Designing a minibinder for a Synechococcus HigA antidote protein

The target was a HigA family addiction module antidote protein from unclassified Synechococcus, possibly a single domain of it.

Target sequence: MTRAANQESRINAIVKGRRAITADTDLRLCRFFGFSEGFWLRMQTSHDLKLAKQALANVLPAIEPLQST

Starting binder sequence: SAIDGAIHTADMAIAALEDIKERLKKTRSPITRRALRRDLRDSRKPINILEDIYNYLKRQGKSPPEKLEELKRKIEEAKKLWREADAQ

A model of the two together, with the target as the first chain:
Amino acid sequence: MTRAANQESRINAIVKGRRAITADTDLRLCRFFGFSEGFWLRMQTSHDLKLAKQALANVLPAIEPLQST
Amino acid sequence: SAIDGAIHTADMAIAALEDIKERLKKTRSPITRRALRRDLRDSRKPINILEDIYNYLKRQGKSPPEKLEELKRKIEEAKKLWREADAQ
């Protein structure tokens, strides 16, 4: 089994089950790679927010922020 | 598919690196900067894995050429962003 084929399997495990990366999956992958817990969730969050901001570009400016003063 | 999954993972890496870079530009907090630099360091491995997957899929010859080119571009963009974030 080649190194690239093994790495393909790791990516496939991440993406085949992905409707969303769960905390369970993040913890397992972070343990495996030696990353700080939450790393994969933070990557997913950055991506999802980027896409959502693009989709909501005309909607968000119309929402009045809640003022504390 | 494997190529589509790799492209999606590259998109996640790009978005994360953009966020890390912009936050490092804005914050002086040593605690926040340390956390961001740890995520930056950890992000190197996914980039290297994507590069290995690209080379594997290219050698197999089964992936559409336009998707291989798209994946390569995104890997190079992630590498560029990594260097830019590292310089902050």
């Amino acid at each position: 089994m080649t190194r690239a084929a093994n790495q393909e399997s790791r990516i496939n495990a991440i993406v085949k089950g992905r409707r969303a990366i769960t905390a369970d999956t993040d913890l397992r992958l972070c343990r495996f790679f030696g990353f700080s817990e939450g790393f994969w969730l933070r990557m997913q969050t950055s991506h999802d927010l980027k896409l959502a901001k693009q989709a909501l570009a005309n909607v968000l400016p119309a929402i009045e922020p809640l003022q504390s003063t | 598919s494997a190529i589509d999954g790799a492209i999606h993972t590259a998109d996640m890496a790009i978005a994360a690196l953009e966020d890390i870079k912009e936050r490092l530009k804005k914050t002086r907090s040593p605690i926040t900067r340390r956390a961001l630099r740890r995520d930056l360091r950890d992000s190197r491995k996914p980039i290297n894995i994507l590069e290995d997957i690209y080379n594997y899929l290219k050698r197999q010859g089964k992936s559409p050429p336009e998707k291989l080119e798209e994946l390569k571009r995104k890997i190079e963009e992630a590498k560029k962003l990594w260097r830019e974030a590292d310089a902050q």

All structures and changes in binding described here were predicted by computation, and none was measured.

Trial 1. Ala16Trp performed about as well in silico as the starting binder, which remained the working design. Alanine, in the binder's first helix, had touched only target Met43, while tryptophan also reached Phe39 and Arg42. Elsewhere, binder Met12 picked up target Met43, but binder Asp42 lost its hydrogen bond to the backbone of target Ser36, and binder Ile53 left target Ile11. The large ring may have disturbed as much as it added.

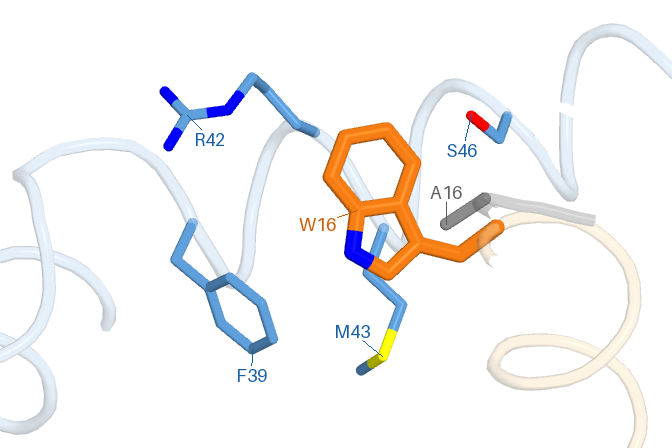
Ala16Trp beside target Phe39, Arg42, Met43 and Ser46, with the old side chain in gray, the new one in orange and the target's residues in blue. Dashes in these pictures mark polar contacts in a single prediction; a bond that most other predictions lack is treated as absent in the text.

Trial 2. Ile49Trp underperformed the working design in silico and was discarded. Isoleucine, in the second helix, had rested against target Ile11 and Phe33. Tryptophan kept Phe33 and exchanged Ile11 for Gln7 and Trp40. The site may suit a compact aliphatic side chain better than a broad, rigid ring.

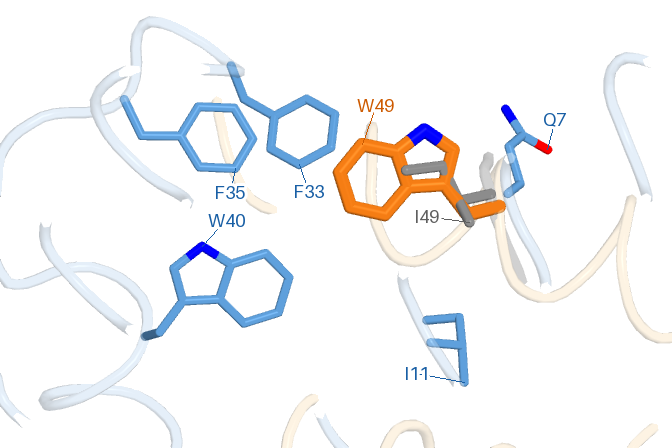
Ile49Trp with target Gln7, Ile11, Phe33, Phe35 and Trp40.

Trial 3. Ile49Leu made no appreciable difference in silico, so isoleucine stayed. Leucine held on to target Phe33 but not Ile11. Since that loss cost little here, tryptophan's poorer showing probably came from its bulk or shape rather than from leaving Ile11.

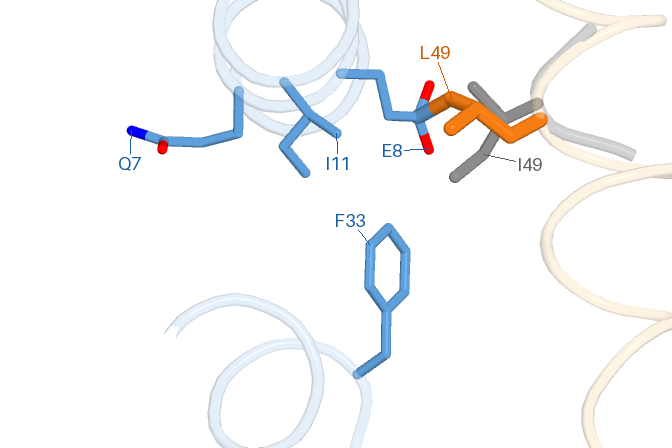
Ile49Leu with target Gln7, Glu8, Ile11 and Phe33.

Trial 4. With Asp42Leu, the binder underperformed in silico by a wide margin, and the replacement was rejected. This second-helix aspartate had lain against target Phe35 and Phe39 while hydrogen-bonding to the backbone of Ser36, in a target loop. Leucine cannot form such a bond, which may have contributed. The variant could not be placed reliably on the target, however, so there were no new contacts to interpret.

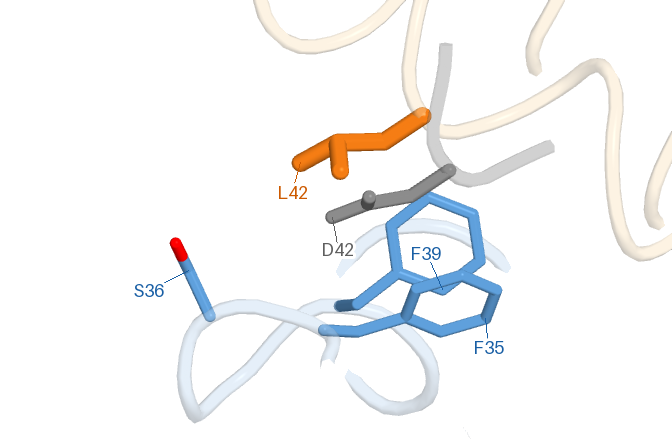
Asp42Leu with target Phe35, Ser36 and Phe39.

Trial 5. Ala16Phe greatly outperformed the working design in silico and took its place. Where alanine had met only target Met43, phenylalanine lay against Phe39, Arg42, Met43 and Ser46, although binder Asp42 lost its hydrogen bond to target Ser36. The phenyl ring plausibly filled space that alanine had left open, covering the nonpolar surfaces of target Phe39 and Met43. Tryptophan had reached much the same patch without benefit, suggesting that fit mattered more than sheer size.

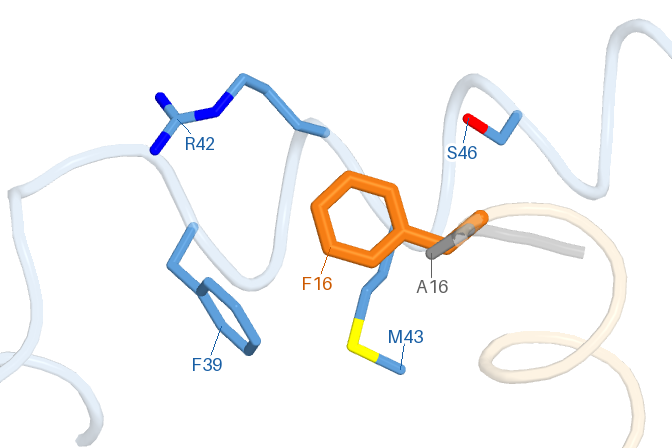
Ala16Phe with target Phe39, Arg42, Met43 and Ser46.

Trial 6. Asp39Ala underperformed in silico, and the working design kept its aspartate. That second-helix residue had formed a salt bridge with target Arg42, whereas alanine only grazed target Phe39. Binder Thr9 gained contact with target Trp40, but binder Asp19 lost its hydrogen bond to target Ser46, and binder Asp42 and Lys45 drew away from target Phe35 and Phe33, respectively. The charge pair may have helped hold the surrounding interface in register.

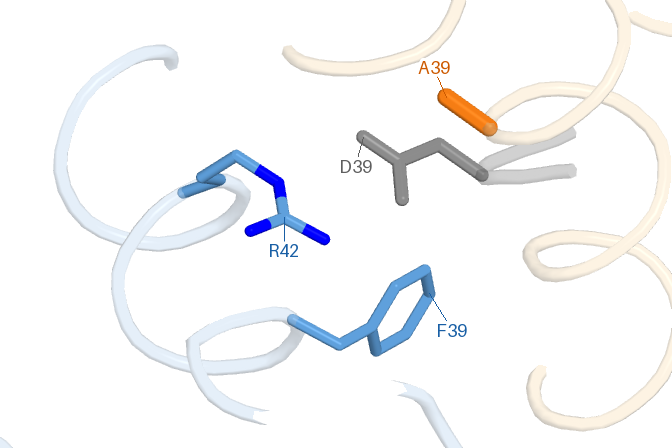
Asp39Ala with target Phe39 and Arg42.

Trial 7. Asp4Tyr left performance in silico essentially unchanged and was not adopted. Neither side chain, near the beginning of the first helix, made lasting contact with the target, so the aromatic ring apparently had nothing to bury itself against.

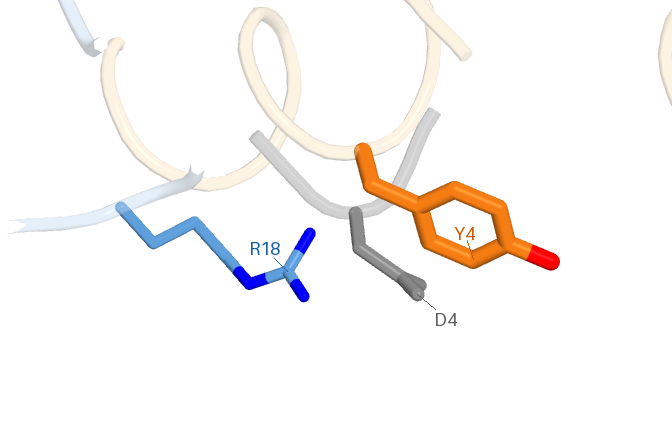
Asp4Tyr with target Arg18.

Trial 8. Asp42Leu, now tested alongside binder Phe16, underperformed the working design in silico and was dropped. Leucine touched target Phe35 and Phe39 just as aspartate had, while neighbouring binder Ser43 lost its hold on target Phe39. The hydrogen bond to target Ser36 was already absent from this working design, so its loss could not explain the result. A small polar group may simply sit better beside this loop, though the contacts did not settle the matter.

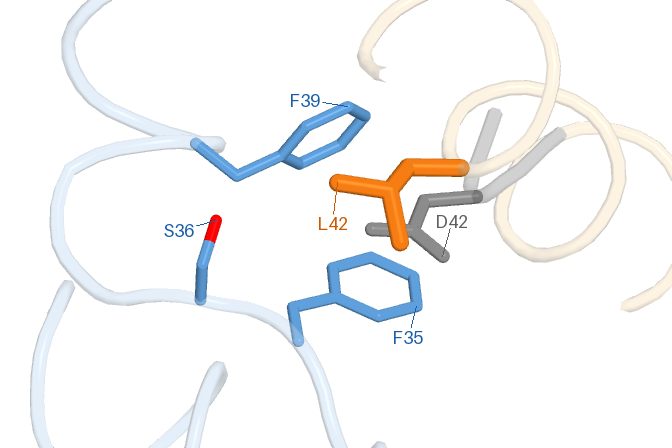
Asp42Leu, made in the Phe16 binder, with target Phe35, Ser36 and Phe39.

Trial 9. The binder carrying Pro46Leu outperformed its predecessor in silico and became the working design. Proline, in the second helix, had faced target Phe35, Phe39 and Trp40; leucine kept that aromatic cluster and extended to Met43. Binder Thr9 met target Trp40, binder Asp42 regained its hydrogen bond to target Ser36, and binder Asp52 formed a salt bridge with target Arg10. Against these gains, binder Ser43 and Lys45 loosened from target Phe39 and Phe33, respectively. Leucine probably filled the hydrophobic site more completely, and restoring the backbone NH that proline lacks may also have steadied the helix.

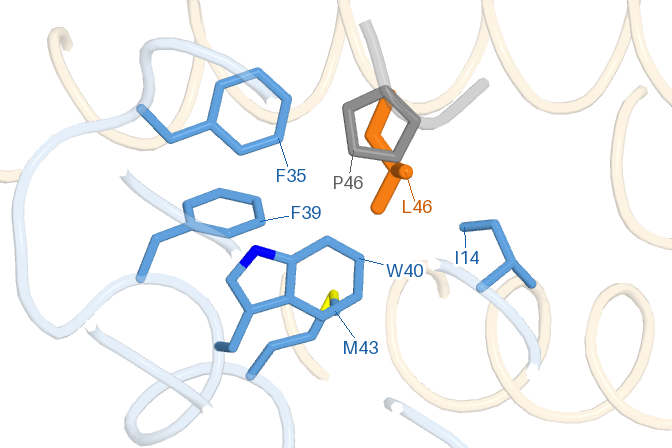
Pro46Leu with target Ile14, Phe35, Phe39, Trp40 and Met43.

Trial 10. Ser43Arg underperformed the new working design in silico and was set aside. The second-helix serine had only brushed target Phe39. Arginine lay against target Phe39 and Met43 but brought its positive charge close to target Arg42. In the first helix, binder Thr9, Ala15 and Phe16 lost contact with target Trp40, Lys50 and Phe39, respectively. Repulsion and crowding probably outweighed the added packing.

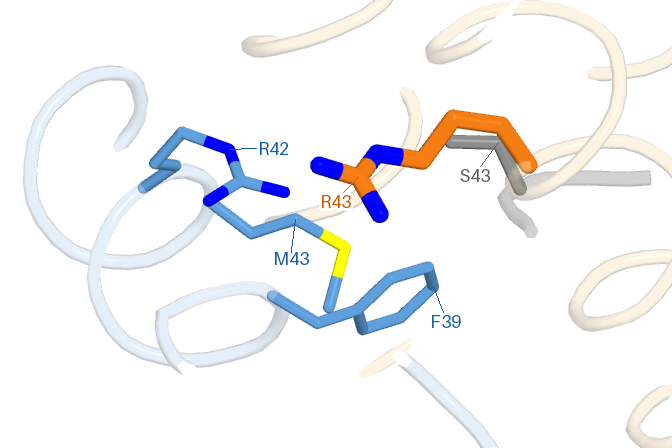
Ser43Arg with target Phe39, Arg42 and Met43.

Trial 11. Tyr56Phe ran level with the working design in silico, and tyrosine was retained. Further along the second helix, tyrosine had covered target Ala4, Gln7 and Ile11. Phenylalanine kept Gln7 and Ile11, while binder Ala15 slipped from target Lys50. The hydroxyl group seemed to add little to what the ring provided.

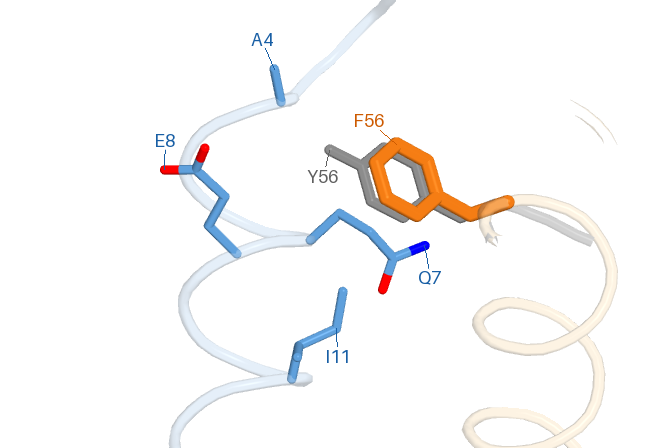
Tyr56Phe with target Ala4, Gln7, Glu8 and Ile11.

Trial 12. Asp4Glu brought neither gain nor loss in silico and was not carried forward. Both acidic side chains made only glancing contact with target Arg18, so the extra length produced no salt bridge. A new contact between binder Tyr56 and target Glu8 had no evident benefit.

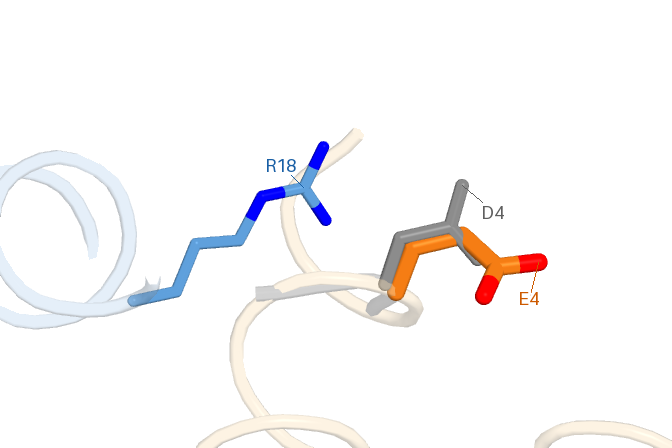
Asp4Glu with target Arg18.

Trial 13. For His8Tyr, the outcome in silico was about even, leaving histidine in place. This first-helix residue had rested on target Arg18, and tyrosine reached both Arg18 and His47. Either ring could apparently lie against the arginine, and the added reach did not improve predicted binding.

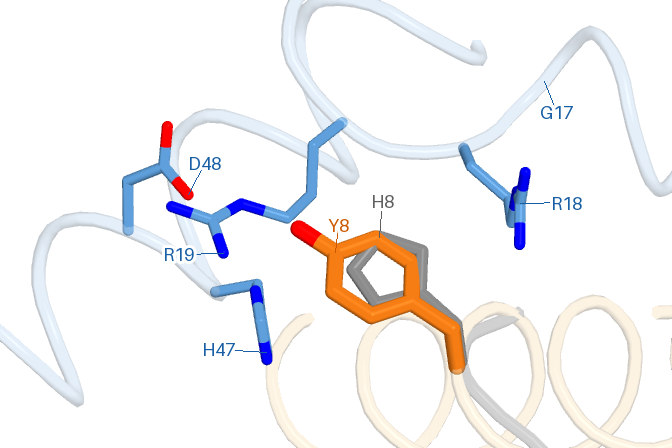
His8Tyr with target Gly17, Arg18, Arg19, His47 and Asp48.

Trial 14. Phe16Ile roughly matched the working design in silico, so phenylalanine stayed. Isoleucine preserved the contacts with target Phe39, Arg42 and Met43 but not Ser46. Binder Asp39 and Tyr56 gained target Phe39 and Glu8, respectively, while binder Ala15 lost target Lys50 and binder Leu46 lost target Phe39. Neither an aromatic ring nor contact with target Ser46 therefore seemed essential in this background. Tryptophan had touched the same residues as isoleucine without improving on alanine, so contacts alone did not explain the pattern; a hydrophobic side chain of intermediate size may fit best.

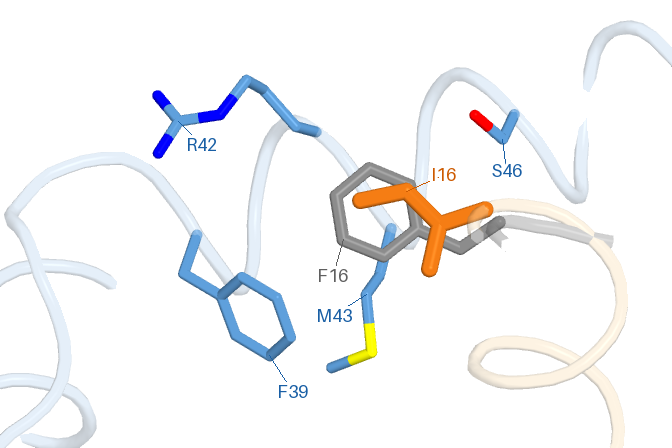
Phe16Ile with target Phe39, Arg42, Met43 and Ser46.

Trial 15. Glu18Ser had little effect in silico, and the working design was unchanged. The first-helix glutamate had formed a salt bridge with target Lys50. Serine made no persistent contact, and binder Ala15 also lost touch with that lysine. This charge pair seemed dispensable, perhaps because water competes well for charges at the edge of an interface.

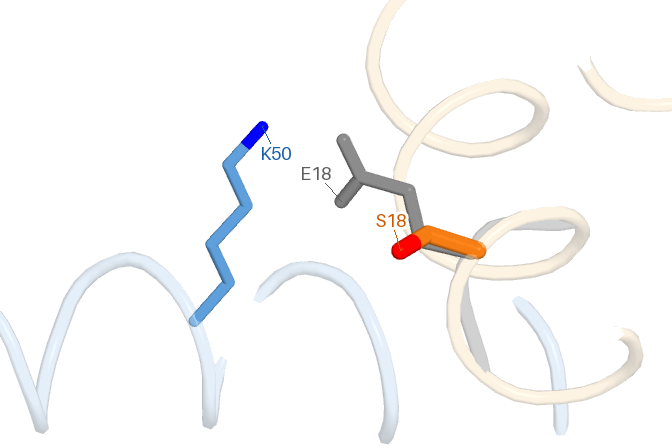
Glu18Ser with target Lys50.

Trial 16. Lys45Trp neither outperformed nor underperformed the working design in silico and was not kept. Both side chains, in the second helix, leaned on target Phe35, and tryptophan found no further partner. The nonpolar stem of lysine may already have supplied the packing available there.

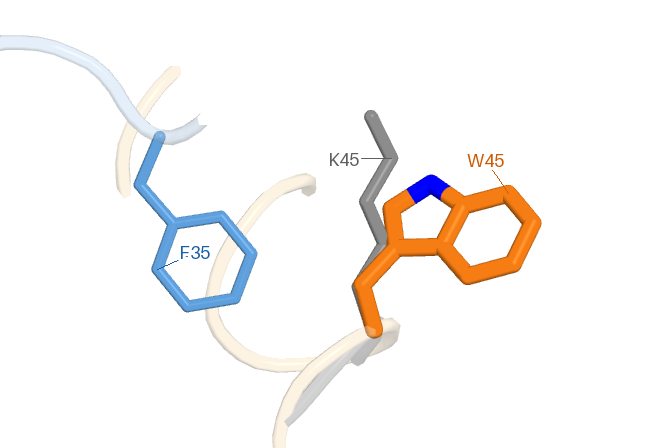
Lys45Trp with target Phe35.

Trial 17. Ile49Leu, repeated with binder Phe16 and Leu46 in place, again performed on a par with the working design in silico and was not adopted. Leucine kept isoleucine's contact with target Phe33 and added Arg10, while binder Ile53 lost target Arg10 and binder Thr9 lost target Trp40. The two isomers appeared interchangeable in both backgrounds.

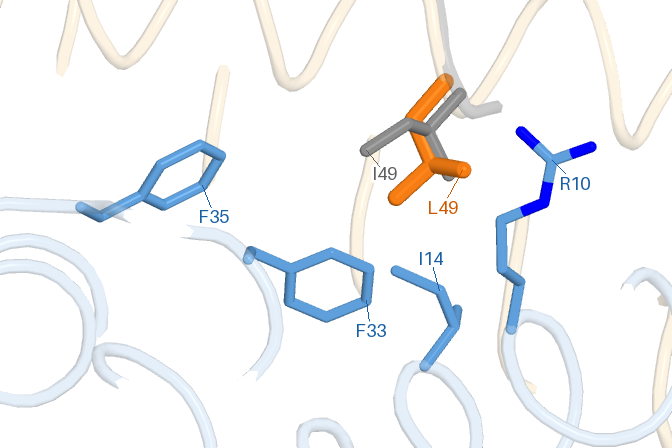
Ile49Leu, made in the Phe16 and Leu46 binder, with target Arg10, Ile14, Phe33 and Phe35.

The best design overall carried Ala16Phe + Pro46Leu. It far outperformed the starting binder in silico, and its interface was predicted with confidence.

Final binder sequence: SAIDGAIHTADMAIAFLEDIKERLKKTRSPITRRALRRDLRDSRKLINILEDIYNYLKRQGKSPPEKLEELKRKIEEAKKLWREADAQ

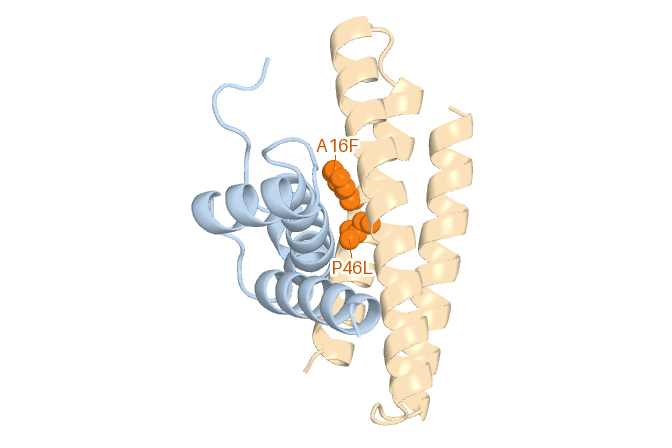
The whole final complex, with the target in pale blue, the binder in pale orange and the side chains that differ from the start as orange spheres.

For this target, the predictions favored well-fitted hydrophobic side chains over the surface formed by target Phe35, Phe39, Trp40 and Met43. Binder positions 16 and 46 carried the gains, the former with phenylalanine (isoleucine served about equally) and the latter with leucine in place of proline. Binder position 49 suited isoleucine or leucine against target Phe33, and position 56 accepted tyrosine or phenylalanine against target Gln7 and Ile11.

Around that core, the predictions favored keeping binder Asp39 paired with target Arg42, and binder Asp42 beside the loop containing target Ser36. They argued against alanine at binder position 39, leucine at 42, tryptophan at 49, and arginine at 43, where its charge approached target Arg42. Tryptophan at binder position 16 and the replacements tried at 4, 8, 18 and 45 made little predicted difference, so extra bulk or extra contacts alone were not enough.